The target is a DUF3768 domain-containing protein from Alphaproteobacteria.

Target sequence: MTNDTAQRTEATRRLNEQARSNPGIACRANITIGFQSLSDADRIGALSQIIAFTDFTGENDPHGEQDFGAVYRLASGEWTQQRPQDDKQISETVFWKIDYYDNALEFGSDAPWDASKTTRVMTIMLASEY

Starting minibinder sequence: MKVDLTGLSKKQASRELMKEFLKQEGLENEYDVDSMSDEEFQKLKNKLYPKYRAEYHNYIKYFR

A model of the two together, with the target as the first chain:
Amino acid sequence: MTNDTAQRTEATRRLNEQARSNPGIACRANITIGFQSLSDADRIGALSQIIAFTDFTGENDPHGEQDFGAVYRLASGEWTQQRPQDDKQISETVFWKIDYYDNALEFGSDAPWDASKTTRVMTIMLASEY
Amino acid sequence: MKVDLTGLSKKQASRELMKEFLKQEGLENEYDVDSMSDEEFQKLKNKLYPKYRAEYHNYIKYFR
């Protein structure tokens, strides 16, 4: 019962890793109005952390798909994927997420582990927009 | 936790999920989510995200 599910989850995770680390190449990128309103430096900083993202835990990624995360702008202006303990240090929060569509982009994919049947769309947005 | 989001818009589902998170915190009587303005509601979401964003995402990702 569970080996096939675990293999599908790992295949989904691998495809998500490829999509996130190669935005616009291994997925369609969807950039929100809120994210576009950030300065050039902020967009570059956030994207760099998203592309290099590894901060997954059982708490923040309970299903192991690695399809969703947050990156933070610190008061200094630097971006990090590691959440500071003191929330007051955070001046902006950006979410990234990957959605699984069928290849017609009409419905969700029935087979997110199968790249031939799934088109990935990665949305990059302000946390306030989600 | 069981939340029935059938037939709701994304906006409606977002509010129902935050009500459920408040219930889990024992704070459901401290907030009137249905009467909140969109601005007040966004402040509530930001307050709850540190603990609940993964669970929120798990439900809300099925809305367009």

Every structure and every change in binding described here comes from computation, not measurement.

## Candidate 1: Phe63

Q: Our template, meaning the best design so far, is initially the starting binder. How does mutating its phenylalanine 63 to tyrosine alter the interaction?

A: The predicted interaction is diminished, so the template stays. The mutation adds a hydroxyl to an aromatic ring in a loop near the binder's C-terminus. Neither version can be placed reliably on the target, so we have no contacts to explain the result.

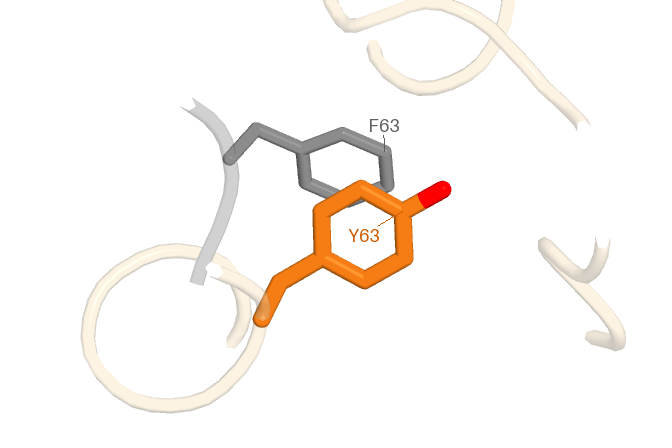
Phenylalanine 63 to tyrosine, with the old binder overlaid on the new pose: the old side chain is gray and the new orange, while target residues, blue elsewhere, are too distant to appear. The close-ups each come from a single predicted structure, whose polar contacts are dashed; the text counts only contacts that most of the models share.

## Candidate 2: Ala54

Q: Where does alanine 54 to glutamine stand relative to the template?

A: Behind it in predicted binding. A methyl group in the binder's second helix gives way to a longer, polar side chain. The binder's placement is uncertain both before and after, which leaves the cause open.

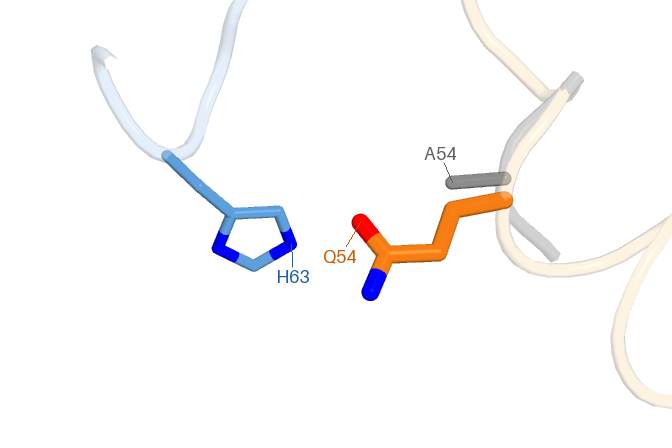
Alanine 54 to glutamine near target His63, with the old binder overlaid on the new pose.

## Candidate 3: Asn58

Q: Does asparagine 58 to serine make this a better binder?

A: Yes, it is predicted to, and Ser58 is carried forward in the template. The binder now takes up a credible position on the target. Yet the serine, in the second helix, makes no consistent target contact. A smaller side chain may let the helix settle more easily, but the contacts do not establish that.

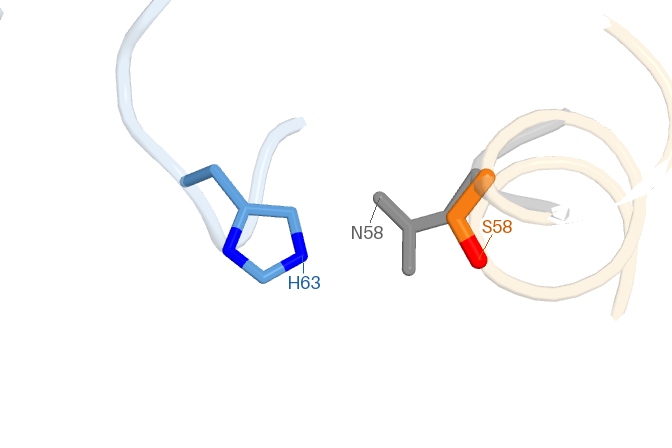
Asparagine 58 to serine, shown with target His63.

## Candidate 4: Ile60

Q: What is your best estimate: does isoleucine 60 to arginine strengthen, weaken or preserve binding?

A: It greatly weakens predicted binding. In the template, Ile60 of the second helix rests against the target's C-terminal residue, Tyr130. With arginine, no dependable arrangement emerges. A flexible, charged side chain is probably a poor substitute for a compact hydrophobic one against that tyrosine.

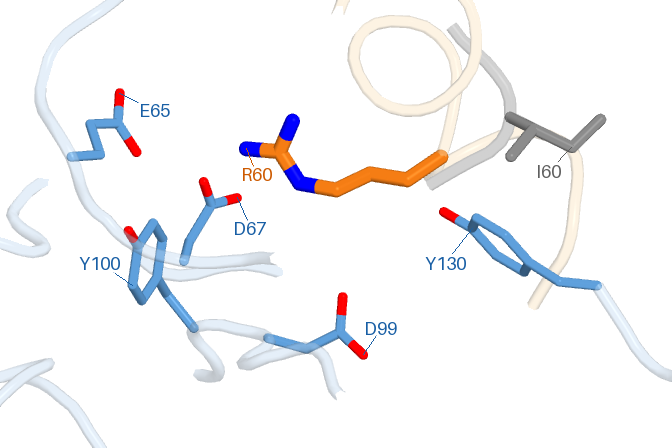
Isoleucine 60 to arginine, overlaid on the template's pose, with target Glu65, Asp67, Asp99 and Tyr130.

## Candidate 5: Arg53

Q: What does arginine 53 to isoleucine do to the interaction?

A: The modelled interaction is sharply diminished. Arg53, in the second helix, lies against target Phe68, Ala70 and Phe95. Isoleucine might seem suited to such nonpolar company, but the binder loses its defined position. Perhaps a side chain that branches so close to the backbone cannot fit there.

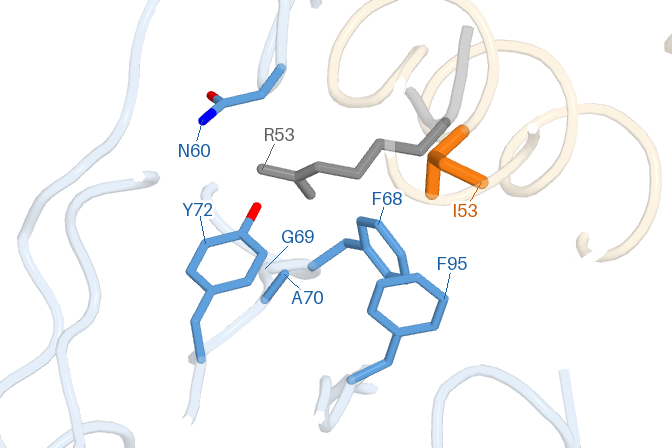
Arginine 53 to isoleucine among target Phe68, Ala70, Tyr72 and Phe95.

## Candidate 6: Ile60

Q: Is isoleucine 60 to valine ahead of the template, behind it or level?

A: Far behind in computed binding. Valine keeps the branching and hydrophobic character and is only one carbon smaller, yet the binder can no longer be positioned with confidence. Taken with the arginine result, this suggests that packing against target Tyr130 depends on isoleucine's particular reach and shape.

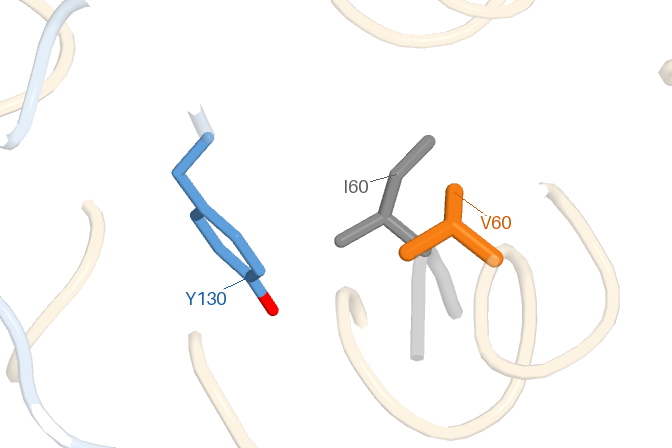
Isoleucine 60 to valine beside target Tyr130.

## Candidate 7: Tyr49

Q: Do we get a better binder from tyrosine 49 to phenylalanine?

A: No, the prediction is for a much worse one. Tyr49, in the second helix, presses against target Phe95 and Ala127 and hydrogen bonds to the backbone of target Tyr130. Phenylalanine lacks only the hydroxyl, and the docking becomes uncertain. We can infer that the hydrogen bond helps anchor the helix.

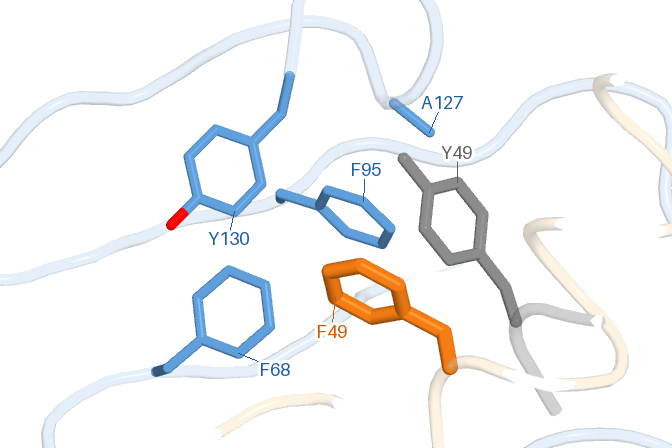
Tyrosine 49 to phenylalanine, with target Phe68, Phe95, Ala127 and Tyr130.

## Candidate 8: Tyr56

Q: Would you expect tyrosine 56 to isoleucine to strengthen, weaken or preserve binding?

A: It is predicted to weaken binding severely. Tyr56, two helical turns beyond Tyr49, both leans on target Tyr130 and hydrogen bonds to its backbone. Isoleucine has neither the ring nor the hydroxyl, which may be why this candidate finds no convincing position.

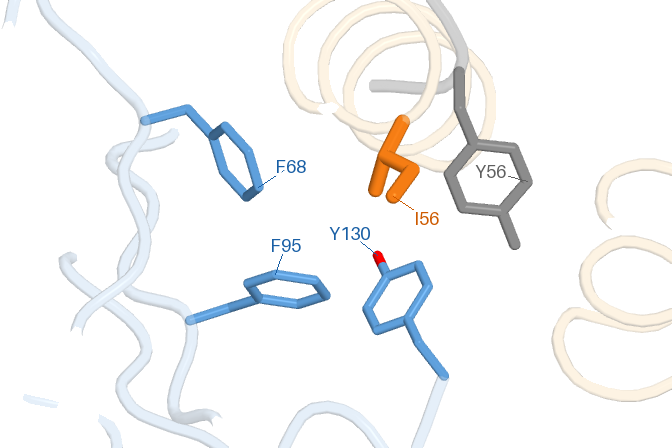
Tyrosine 56 to isoleucine, with target Phe68, Phe95 and Tyr130.

## Candidate 9: Tyr49

Q: How does the interaction respond to tyrosine 49 to proline?

A: It is greatly diminished in the prediction, and the binding geometry becomes unclear. Proline cannot reproduce tyrosine's reach to target Phe95 and Ala127 or its hydrogen bond to target Tyr130. Lacking a backbone amide hydrogen, it may also disturb the helix.

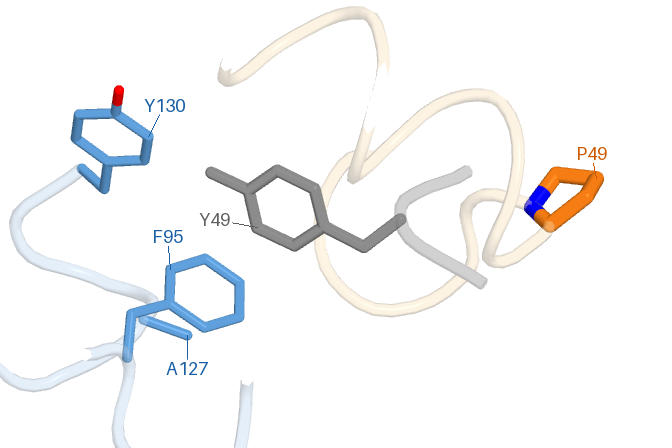
Tyrosine 49 to proline, overlaid on the template's pose, with target Phe95, Ala127 and Tyr130.

## Candidate 10: His57

Q: Where would you rank histidine 57 to phenylalanine against the template?

A: Far behind it in predicted binding. From the second helix, His57 hydrogen bonds to target Asp67 and Tyr130 while nestling against target Phe68, Lys97 and Tyr130. The mutant has no reliable placement. Phenylalanine offers a ring without histidine's nitrogens, so the missing hydrogen bonds are a plausible cause, as is the added bulk.

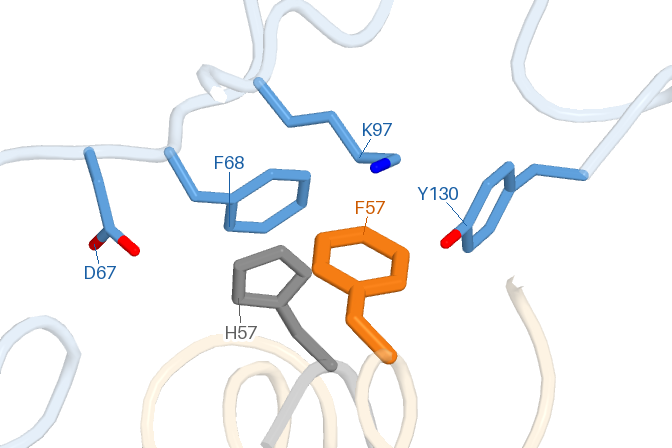
Histidine 57 to phenylalanine among target Asp67, Phe68, Lys97 and Tyr130.

## Candidate 11: Arg53

Q: Does arginine 53 to proline improve the binder?

A: No, it is expected to bind much worse. Arginine's packing against target Phe68, Ala70 and Phe95 gives way to a complex too uncertain to interpret. Proline inside a helix tends to kink it, which here could displace the binder's Tyr49, Tyr56 and His57.

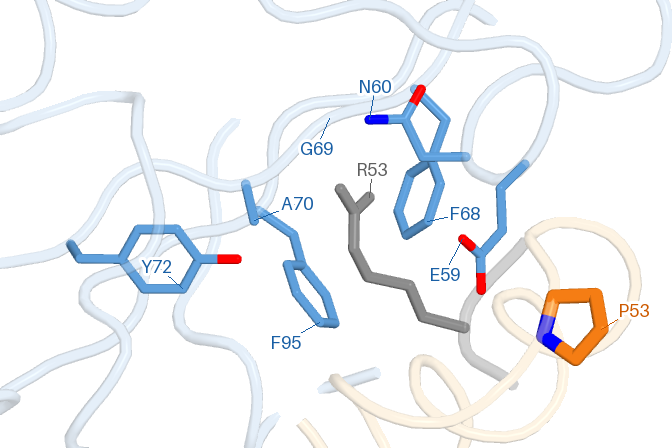
Arginine 53 to proline, overlaid on the template's pose, with target Phe68, Ala70, Tyr72 and Phe95.

## Candidate 12: Arg53

Q: By your estimate, does arginine 53 to glutamine strengthen, weaken or preserve binding?

A: It roughly preserves predicted binding, and the template keeps arginine. Glutamine still lies against target Phe68 and Phe95, loses the contact with target Ala70 and adds a hydrogen bond to target Tyr72. Elsewhere, binder Pro50 gains contact with target Asp87. The positive charge seems dispensable, since another flexible side chain with a slender stem does about as well.

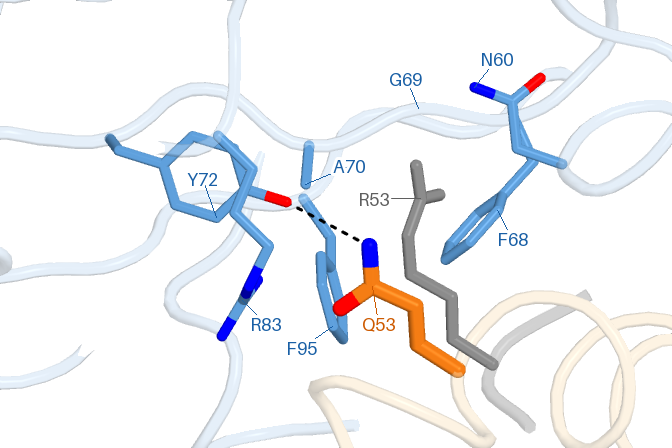
Arginine 53 to glutamine, with target Phe68, Ala70, Tyr72, Arg83 and Phe95.

## Candidate 13: Lys45

Q: How does lysine 45 to isoleucine change the interaction?

A: The computed interaction is much diminished. Lys45, in the second helix, hydrogen bonds to the backbone of target Tyr130. Isoleucine's side chain cannot do so, and the binder's location becomes doubtful. A long, polar side chain may suit the end of the target's chain better than a branched hydrocarbon.

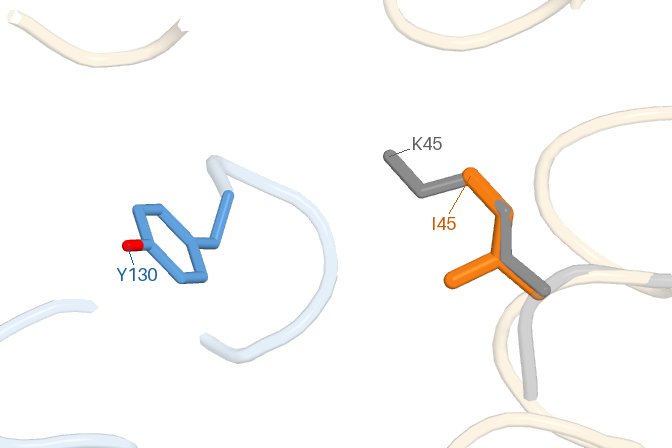
Lysine 45 to isoleucine, overlaid on the template's pose, beside target Tyr130.

## Candidate 14: Arg64

Q: Where does arginine 64 to leucine fall relative to the template?

A: Behind it in modelled binding. This loop residue ends the binder, and neither side chain holds a persistent contact with the target. The mutation trades a positive charge for a hydrophobic group, but no direct contact accounts for the decline.

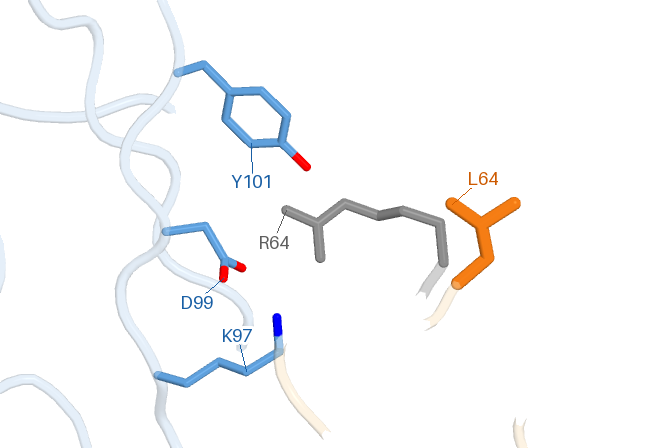
Arginine 64 to leucine, with target Lys97, Asp99 and Tyr101.

## Candidate 15: Arg64

Q: Does arginine 64 to lysine give us a better binder?

A: Yes, by the prediction it does, and Lys64 joins Ser58 in the template. Where arginine has no regular partner, lysine just grazes target Tyr101. Comparison with leucine hints that a positive charge is useful here, but so faint a contact hardly explains why lysine beats arginine.

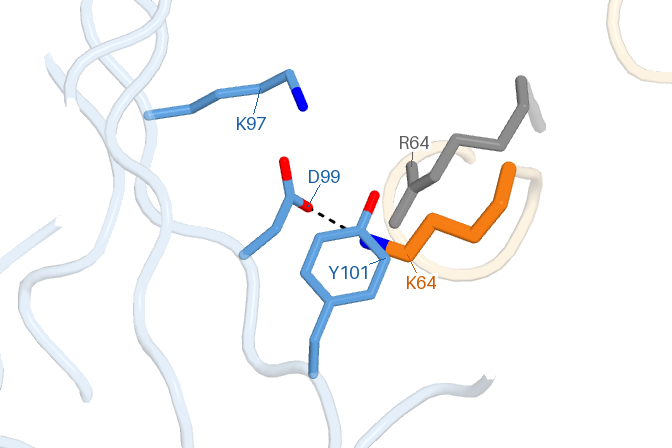
Arginine 64 to lysine, with target Lys97, Asp99 and Tyr101.

## Candidate 16: Arg53

Q: Is arginine 53 to glycine likely to strengthen, weaken or preserve binding?

A: It greatly strengthens predicted binding, and Gly53 enters the template. Arginine's packing against target Phe68, Ala70 and Phe95 shrinks to a light brush with the two phenylalanines, and the binder shifts.

Binder Gln42 exchanges its contact with target Ser128 for a hydrogen bond to the backbone of target Tyr130. Binder Asn46 now meets Ser128, and binder Tyr49 adds packing against Tyr130. Meanwhile, binder Lys45 and Tyr56 lose their hydrogen bonds to the Tyr130 backbone. Glycine usually destabilizes a helix, so the likely benefit is that removing the side chain lets the whole helix seat itself better.

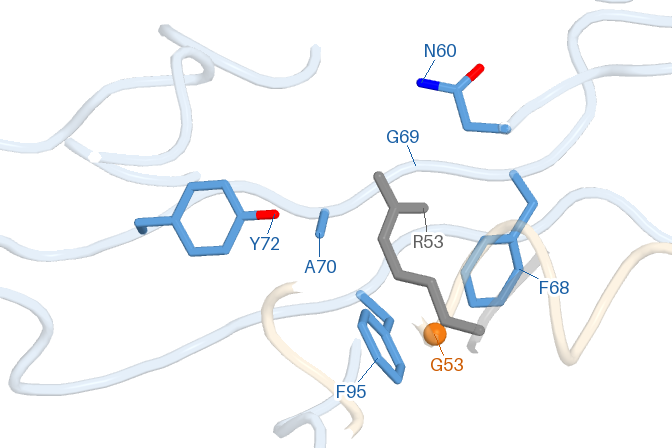
Arginine 53 to glycine among target Phe68, Ala70, Tyr72 and Phe95.

## Candidate 17: Gly53

Q: What happens to the interaction when we mutate glycine 53 to alanine?

A: The predicted interaction is diminished, so glycine stays. Alanine makes fuller contact with target Phe68 and Phe95. Binder Gln42 and Lys45 gain hydrogen bonds to the backbones of target Ser128 and Tyr130, respectively. The backbone of binder Pro50 switches its hydrogen bond from target Tyr72 to target Arg83, while binder Lys51 loses contact with that like-charged arginine.

Several of these changes look favorable, so the contacts alone do not explain the outcome. Possibly even a methyl group nudges the helix from its preferred seat.

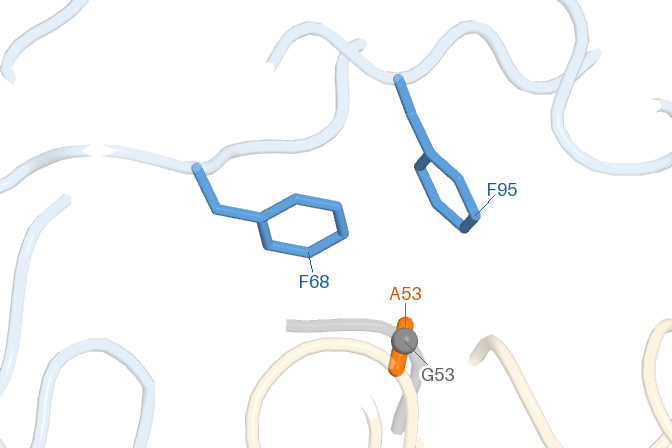
Glycine 53 to alanine beside target Phe68 and Phe95.

## Candidate 18: Tyr49

Q: How does tyrosine 49 to serine compare with the template?

A: It falls far behind in predicted binding and is not kept. Serine still touches target Phe95, but loses the packing against target Ala127 and Tyr130 and the hydrogen bond to the Tyr130 backbone. Binder Gln42 loses its bond to that backbone too. Together with phenylalanine and proline, this suggests that the position needs both a ring and a hydroxyl held at its far end.

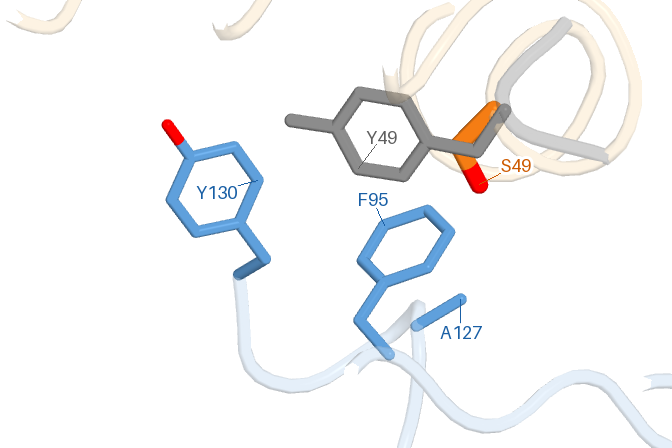
Tyrosine 49 to serine, with target Phe95, Ala127 and Tyr130.

## The resulting design

The best design of the series combines asparagine 58 to serine, arginine 64 to lysine and arginine 53 to glycine. It is predicted to bind far better than the starting binder, with a confidently modelled interface.

Its sequence is: MKVDLTGLSKKQASRELMKEFLKQEGLENEYDVDSMSDEEFQKLKNKLYPKYGAEYHSYIKYFK

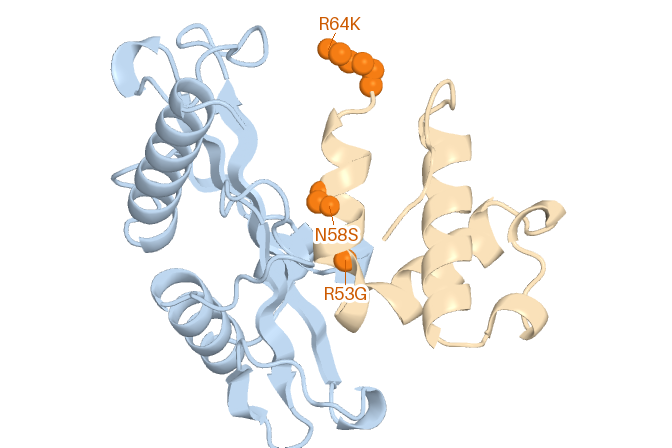
The whole final complex, with the target pale blue, the binder pale orange and the side chains that differ from the start as orange spheres.

## What does this target want from a binder?

The predictions favor a helix lying across target Phe68 and Phe95 and gripping target Tyr130. Binder position 49 calls for tyrosine, which both packs and hydrogen bonds. Tyr56 supplies an aromatic partner for Tyr130, His57 a ring that can also hydrogen bond, and Gln42 an amide that reaches the target backbone. Ile60 and Lys45 are preferred to the replacements tried, although those comparisons precede the shift that comes with glycine.

Around this core, binder Asn46 meets target Ser128, the backbone of binder Pro50 bonds to target Tyr72, and binder Ala54 rests on target Asn60 and Phe68. Binder Ser58 now contacts target Pro62, binder Tyr62 lies against target His63, and binder Lys61 forms salt bridges with target Glu65 and Asp67.

The predictions also favor small residues at two sites, glycine at binder position 53 and serine at 58, along with lysine at 64. They disfavor isoleucine at 53, proline at 49 or 53, and purely hydrophobic replacements for the polar or charged side chains at 45, 49, 56, 57 and 64.